Target, a bacterial predicted DNA-binding protein of the MmcQ/YjbR family: MIDDEVAARLRDICLGLPETEEQPFGGHTAPSFRVRGKLFVMTSEDGRSMTFKAGPGVQEALVGSQPERFFVPPYVGAKGWVGAWLTAVHDWDELDELIRDSYRLVAPRRLAALLDG

Starting antibody Fv: VH: EVQLVQSGAEVKKPGSSVKVSCKASGGSSSDYADSWVRQAPGQGLEWMGVIYHRNGKTNYAQKFQGRVTITADESTSTAYMELSSLRSEDTAVYYCARMFNLGGFNYIEYWGQGTLVTVSS VL: NFMLTQPHSVSESPGKTVTISCTRSSGKIDSNAVQWYQQRPGSAPTTVIYEYDERASGVPDRFSGSIDSSSNSASLTISGLKTEDEADYYCQSIDSSKNILVFGGGTKLTVL

Modelled complex:
Amino acid sequence: MIDDEVAARLRDICLGLPETEEQPFGGHTAPSFRVRGKLFVMTSEDGRSMTFKAGPGVQEALVGSQPERFFVPPYVGAKGWVGAWLTAVHDWDELDELIRDSYRLVAPRRLAALLDG
Amino acid sequence: EVQLVQSGAEVKKPGSSVKVSCKASGGSSSDYADSWVRQAPGQGLEWMGVIYHRNGKTNYAQKFQGRVTITADESTSTAYMELSSLRSEDTAVYYCARMFNLGGFNYIEYWGQGTLVTVSS
Amino acid sequence: NFMLTQPHSVSESPGKTVTISCTRSSGKIDSNAVQWYQQRPGSAPTTVIYEYDERASGVPDRFSGSIDSSSNSASLTISGLKTEDEADYYCQSIDSSKNILVFGGGTKLTVL
Repeated sequence: MIDDEVAARLRDICLGLPETEEQPFGGHTAPSFRVRGKLFVMTSEDGRSMTFKAGPGVQEALVGSQPERFFVPPYVGAKGWVGAWLTAVHDWDELDELIRDSYRLVAPRRLAALLDG
Repeated sequence: EVQLVQSGAEVKKPGSSVKVSCKASGGSSSDYADSWVRQAPGQGLEWMGVIYHRNGKTNYAQKFQGRVTITADESTSTAYMELSSLRSEDTAVYYCARMFNLGGFNYIEYWGQGTLVTVSS
Repeated sequence: NFMLTQPHSVSESPGKTVTISCTRSSGKIDSNAVQWYQQRPGSAPTTVIYEYDERASGVPDRFSGSIDSSSNSASLTISGLKTEDEADYYCQSIDSSKNILVFGGGTKLTVL
């Protein structure tokens, strides 16, 4: 089960973005986040990891440079998604930026532009 | 790669039951759910229900509630759909459909080959 | 429950482009992801598009998906039509309030 403080932090970041929703489905209770129906962040049921969509080359760069923090998730990894371990010590500023980039990749351009001002 | 292999065609009488199996190659995964979808001759696809492998929970379309039972045997990587009180309008091809179900992704990734069930007197 | 409405049939010549619409009857098209399936005659369906516009593995880039919020619809577009594209196409979404799958009625594509 995801740590309450970690879940609160993820919700603060994800639900602070324009027109986002947290929508559980299919017997999963772990947080997952969508913008206009498209998934941009999901978490594992055991609370140990989160996944996000990444741009070209980013998966390889993150996993190659920091393999103890990032991994290629099963199934969705082939589609460019990246897993991040949610350990007790973590760089939330970096995760915030990665989450925002995932949002930009899936959100309508009008909404993505709101992140830039 | 996952393959879904279903049991063979069946001919049934009205009022009886049918149980169709769907065996997955490569074993079961908690990241999947299995839906059952049928297609009457010349008709479209009709969703019947689903089983989620992580927790064994099921959900059924209202039309089939009370007549359909979906189960799974994880030791054999096999899902089952049983439809009771068969009528002639239940004549259809029945598909198992494996849904990728990880963290909010919910789409059918693999389809079985289909099982024709014919209900006639 | 909402319904997904597709045209009954569409046809077009090899090499041309066709678009198949999928209109949602209530609620917004962008509230629940839309998938597209291809079913060739005598065969099981296969997934071609998921999450509105993502291609399934092995699906050529001449298949694409889109949505139009103003018409409350999703669309499957096939460019460079080939005779093997002749099939029935189904859209599908999820009614997350009831945890059920909803299929469109299907569109028969004829390649002449």

The site spanned several target loops and strands. Antibody residues are marked HC (heavy chain) or LC (light chain) and numbered sequentially along each chain; unmarked residues are the target's. In CDR-H3, HC F105 lay against a hydrophobic patch of L39, M42, V76 and W81. HC D31, HC Y32 and HC F100 gathered around Y75, while HC N106 and CDR-L3 met F25. Acidic light-chain residues formed salt bridges with R34, R36, K38 and K53.

All structures and outcomes described here were computed from models of the interface, not measured. Each step was compared with the parent sequence, the best design up to that point.

## Step 1: HC F105T

Threonine replaced HC F105, whose ring rested on L39, M42, V76 and W81. Predicted affinity decreased, and the change was dropped. The variant could not be placed reliably on the target, so its contacts were unknown. A small polar side chain was probably a poor substitute on so hydrophobic a surface.

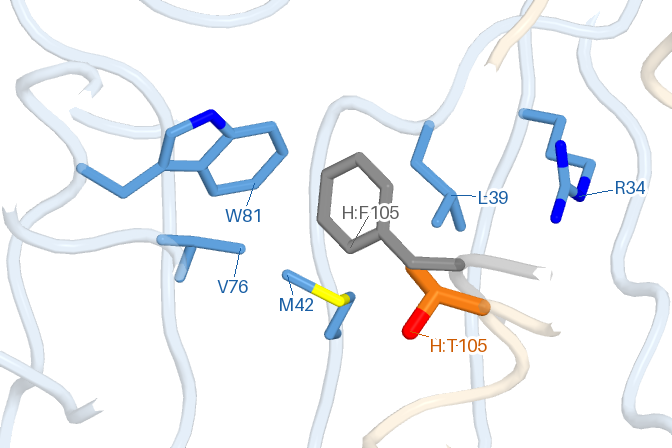
HC F105T, with the old side chain in gray, the new one in orange, and target residues R34, L39, M42, V76 and W81 in blue. Each close-up shows one of several predicted models, with close polar atoms joined by dashes; the text follows the consensus of the predictions, so the two can differ.

## Step 2: LC Y52K

In CDR-L2, LC Y52 lay against G37 and K38 and was changed to lysine. The variant ranked about level with the parent sequence, which was retained. Lysine touched only K38. Elsewhere, LC L101 gained contact with F25, and HC N101 lost its hydrogen bond to the G26 backbone. These gains and losses may have offset each other.

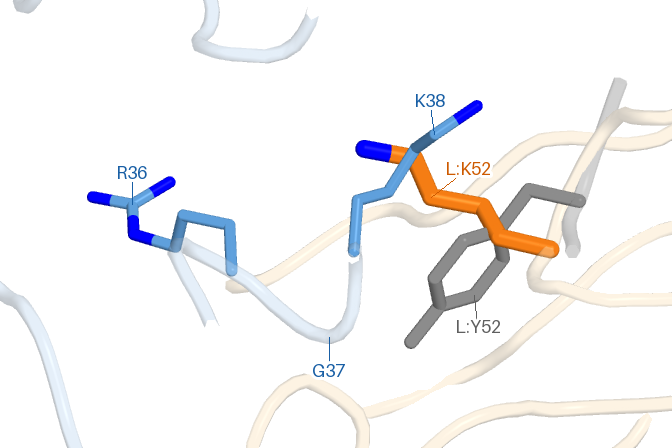
LC Y52K beside target residues R36, G37 and K38.

## Step 3: HC F100L

HC F100, a CDR-H3 residue in contact with Y75, became leucine. Predicted affinity was higher, and the change was carried forward. Leucine still met Y75, which now also formed a hydrogen bond with HC D31. The smaller side chain may have preserved hydrophobic contact while letting the tyrosine settle nearer a polar partner.

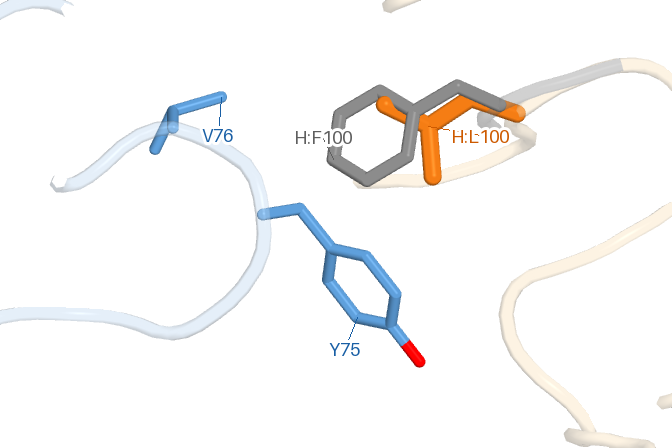
HC F100L with target residues Y75 and V76.

## Step 4: HC N101D

Aspartate was introduced at HC N101, which in the current parent sequence only grazed F25, G26 and H28. This design ranked higher and became the parent sequence. The aspartate sat against G27 and hydrogen-bonded to the backbone of G27 and H28. HC Y52 also reached G27 and LC L101 reached F25, although HC S29 lost a hydrogen bond to Y75. A carboxylate is well suited to the exposed backbone NH groups of a glycine-rich loop, which probably explained the gain.

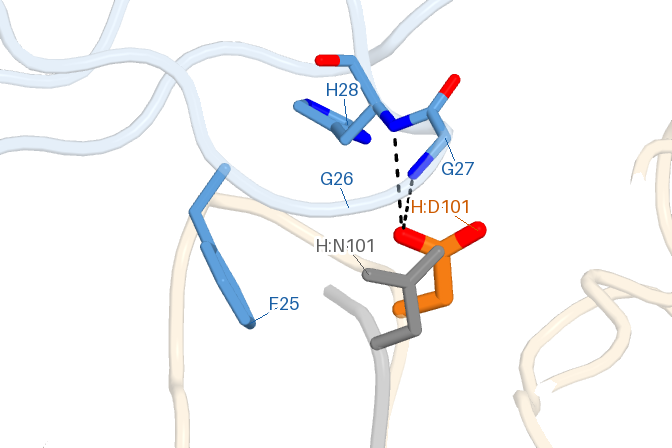
HC N101D at the target loop comprising F25, G26, G27 and H28.

## Step 5: LC Y52H

LC Y52, still resting on G37 and K38, was changed to histidine. Predicted affinity increased, and the histidine was kept. It maintained contact with K38 and hydrogen-bonded to the R36 backbone, while a main-chain hydrogen bond appeared between LC A33 and G37. A compact polar ring may have fitted this turn more closely than either the larger tyrosine or the flexible lysine.

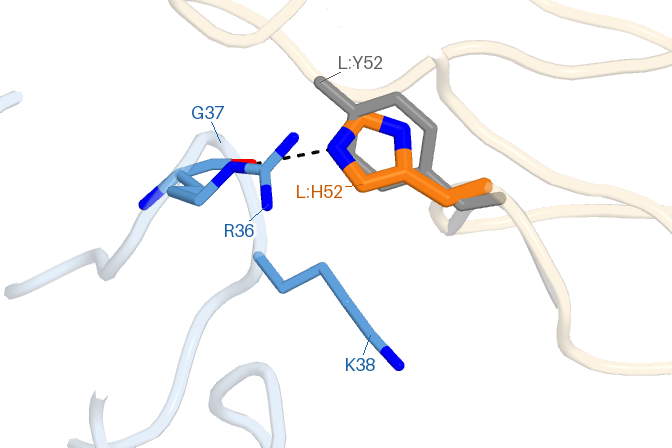
LC Y52H next to target residues R36, G37 and K38.

## Step 6: HC N106T and LC I100T

Threonine replaced both HC N106, which leaned on F25, and LC I100 in CDR-L3, which only brushed it. The pair ranked higher, and both changes entered the parent sequence. Each threonine met F25 much as its predecessor had. Hydrogen bonds from LC A33 to G37 and from LC S69 to R36 disappeared, as did packing between LC S96 and Q23. The contacts therefore did not explain the gain, and neither change could be credited alone.

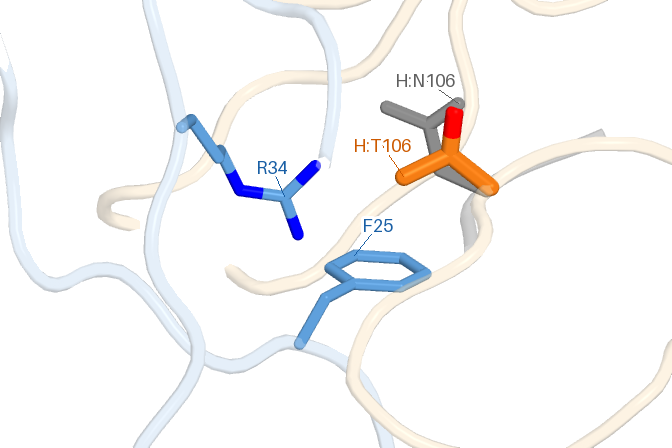
HC N106T with target residues F25 and R34.

## Step 7: HC G103Q

HC G103, whose backbone hydrogen-bonded to S32, was changed to glutamine. Predicted affinity was lower, so glycine stayed. The new side chain touched H28, A30 and S32 and hydrogen-bonded to the A30 backbone. Other contacts formed too, but HC D101 left G27 and altered its bonding to H28, and HC F105 lost W81. Making room for glutamine seemed to disturb more valuable neighbors.

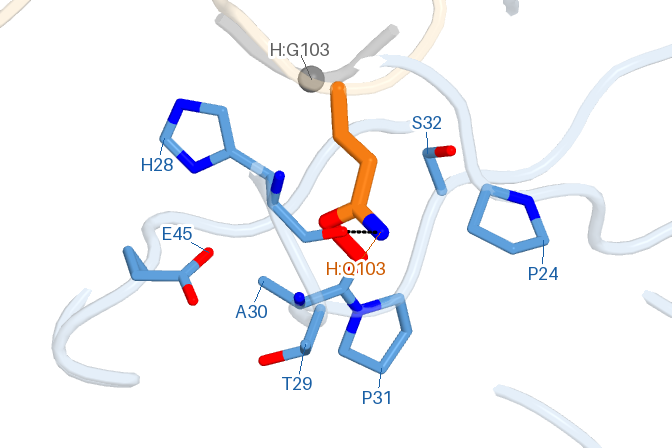
HC G103Q among target residues including H28, A30 and S32.

## Step 8: HC G104Q

Glutamine was next placed at HC G104, which bonded to R34 through its backbone. The variant ranked lower and was set aside. Glutamine preserved that hydrogen bond, lay against P24, F25 and H28, and bonded to S32 and the backbone of H28 and A30. However, HC G103 lost its bond to S32, and HC F105 again parted from W81. The added contacts probably did not repay the disruption along CDR-H3.

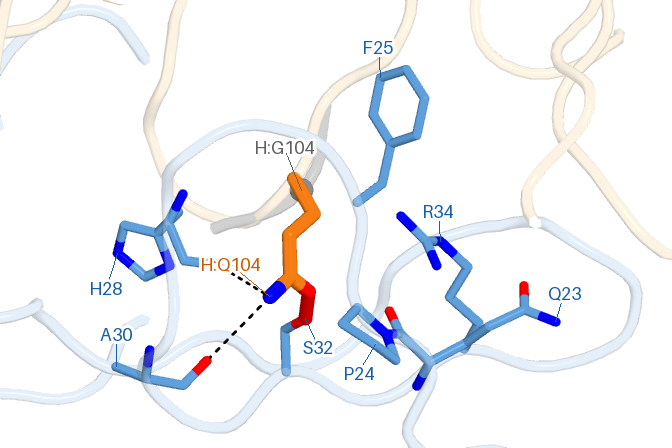
HC G104Q with target residues including P24, F25, H28, A30, S32 and R34.

## Step 9: HC F105A

Alanine replaced HC F105 at its contact with L39, M42, V76 and W81. Predicted affinity decreased, and the parent sequence stood. Alanine had no hold on the patch and only skimmed F25. Polar contacts rearranged: LC E51, for example, gained a salt bridge with R34, while HC E109 lost one with K79. The loss of hydrophobic packing was the likeliest cause.

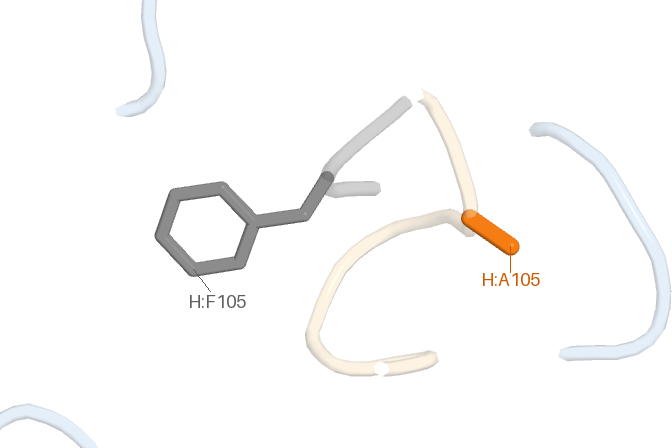
HC F105A, with the old binder overlaid on the new pose and no target residue near enough to be drawn.

## Step 10: HC L102T and HC G104L

HC L102, which touched Y75, became threonine, and HC G104, backbone-bonded to R34, became leucine. Predicted affinity was essentially unchanged, and neither change was kept. The threonine backbone hydrogen-bonded to H28, while the new leucine retained the R34 bond and reached M42, Y75 and V76. Among other shifts, HC F105 lost M42 and HC Y32 lost Y75. Leucine may largely have taken over surface that was already covered, though the two changes could not be separated.

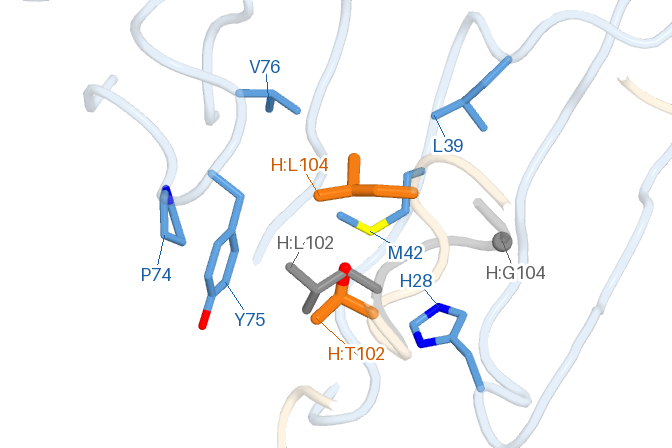
HC L102T and HC G104L near target residues including H28, M42, Y75 and V76, with the old binder overlaid on the new pose.

## Step 11: HC G104I

HC G104, with its backbone bond to R34, was changed to isoleucine alone. The design ranked far lower and was discarded. Isoleucine contacted L39, but both the R34 bond and the bond from HC G103 to S32 vanished. Glutamine and leucine had each preserved the R34 bond, suggesting that branching immediately beside the backbone was especially hard for this loop to accommodate.

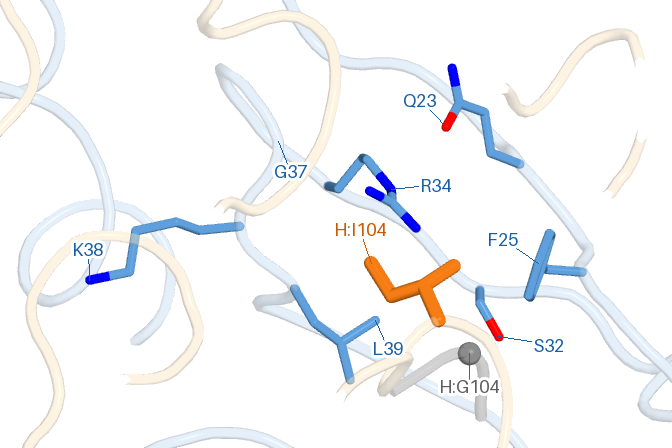
HC G104I amid target residues including S32, R34 and L39.

## Step 12: HC Y107R

Arginine replaced HC Y107, which made only glancing contact with K79. Predicted affinity was lower, and tyrosine was retained. Arginine found no stable partner on the target. HC F105 lost W81, HC E109 lost its salt bridge with K79, and LC E51 lost its hydrogen bond to the L39 backbone. The tyrosine may have supported the loop, and a positive charge near K79 may also have been unfavorable.

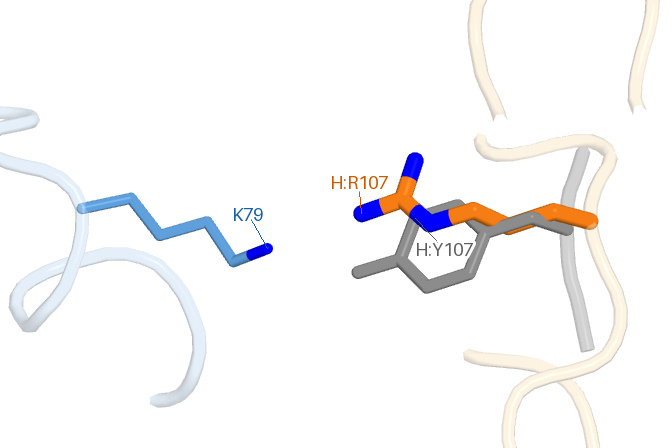
HC Y107R and target residue K79.

## Step 13: LC D30E

In CDR-L1, LC D30 lay against R36, formed a salt bridge with it, and shared a main-chain hydrogen bond with G37. Changing it to glutamate left predicted affinity about the same, and the parent sequence was kept. Glutamate preserved the packing and the main-chain bond but not the salt bridge. A new hydrogen bond from LC S69 to R36 and contact between LC N99 and G26 may have compensated.

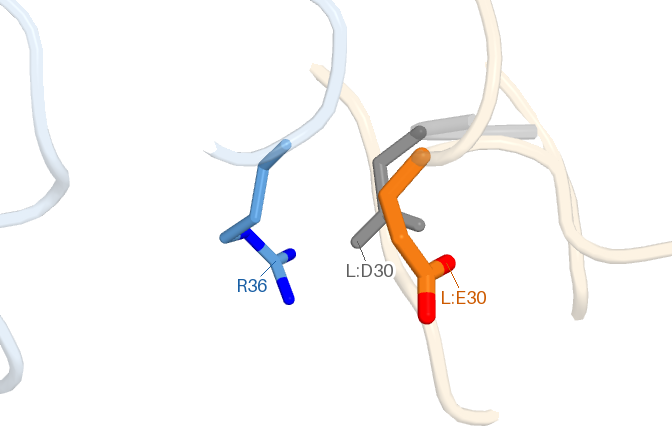
LC D30E beside target residue R36.

## Step 14: HC F105M

Methionine was substituted for HC F105, which covered L39, M42, V76 and W81. The variant ranked lower and was not adopted. Methionine reached L39 and M42 but missed V76 and W81. Hydrophobicity alone appeared insufficient, as the flexible chain did not span the patch as the broad ring had.

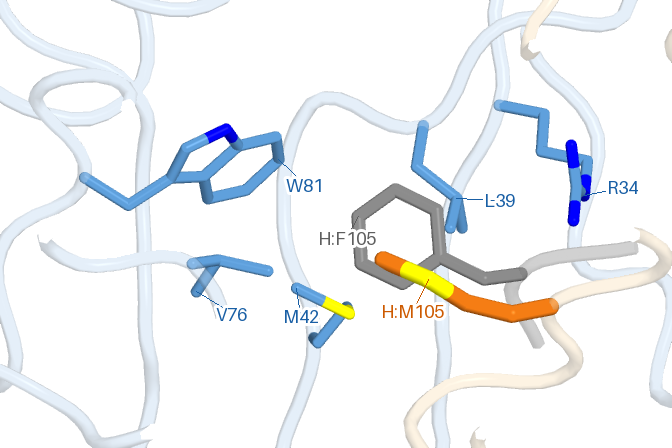
HC F105M with target residues R34, L39, M42, V76 and W81.

## The resulting design

The best design, reached at step 6, had this sequence: VH: EVQLVQSGAEVKKPGSSVKVSCKASGGSSSDYADSWVRQAPGQGLEWMGVIYHRNGKTNYAQKFQGRVTITADESTSTAYMELSSLRSEDTAVYYCARMLDLGGFTYIEYWGQGTLVTVSS VL: NFMLTQPHSVSESPGKTVTISCTRSSGKIDSNAVQWYQQRPGSAPTTVIYEHDERASGVPDRFSGSIDSSSNSASLTISGLKTEDEADYYCQSIDSSKNTLVFGGGTKLTVL

It carried HC F100L, HC N101D, HC N106T, LC Y52H and LC I100T. It ranked far higher than the starting antibody, and its interface was predicted with confidence.

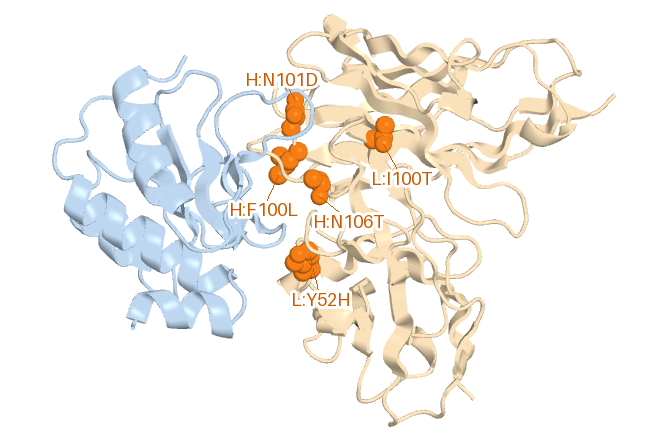
The whole final complex, with the target in pale blue, the binder in pale orange, and side chains that differ from the start as orange spheres.

The predictions favored a CDR-H3 with phenylalanine at HC 105 spanning L39, M42, V76 and W81. They also favored aspartate at HC 101 to engage the backbone of G27 and H28, and leucine over phenylalanine at HC 100 beside Y75. Glycines at HC 103 and HC 104 supplied backbone bonds to S32 and R34, and no replacement tried improved on them. Threonines at HC 106 and LC 100, near F25, were supported only as a pair.

Along the target's basic stretch, the preferred design placed histidine at LC 52 against the R36 backbone and K38. Acidic residues surrounded it: LC D30 faced R36, where glutamate served about equally, and LC D53 and LC E54 met K38, with the latter also reaching K53. HC E109 paired with K79, although it, like LC D53 and LC E54, was never varied.

The predictions disfavored smaller or non-aromatic residues at HC 105, arginine at HC 107, glutamine at either glycine, and above all isoleucine at HC 104. Extra contacts brought no predicted benefit when they came at the expense of the loop's backbone bonds or the seating of HC F105.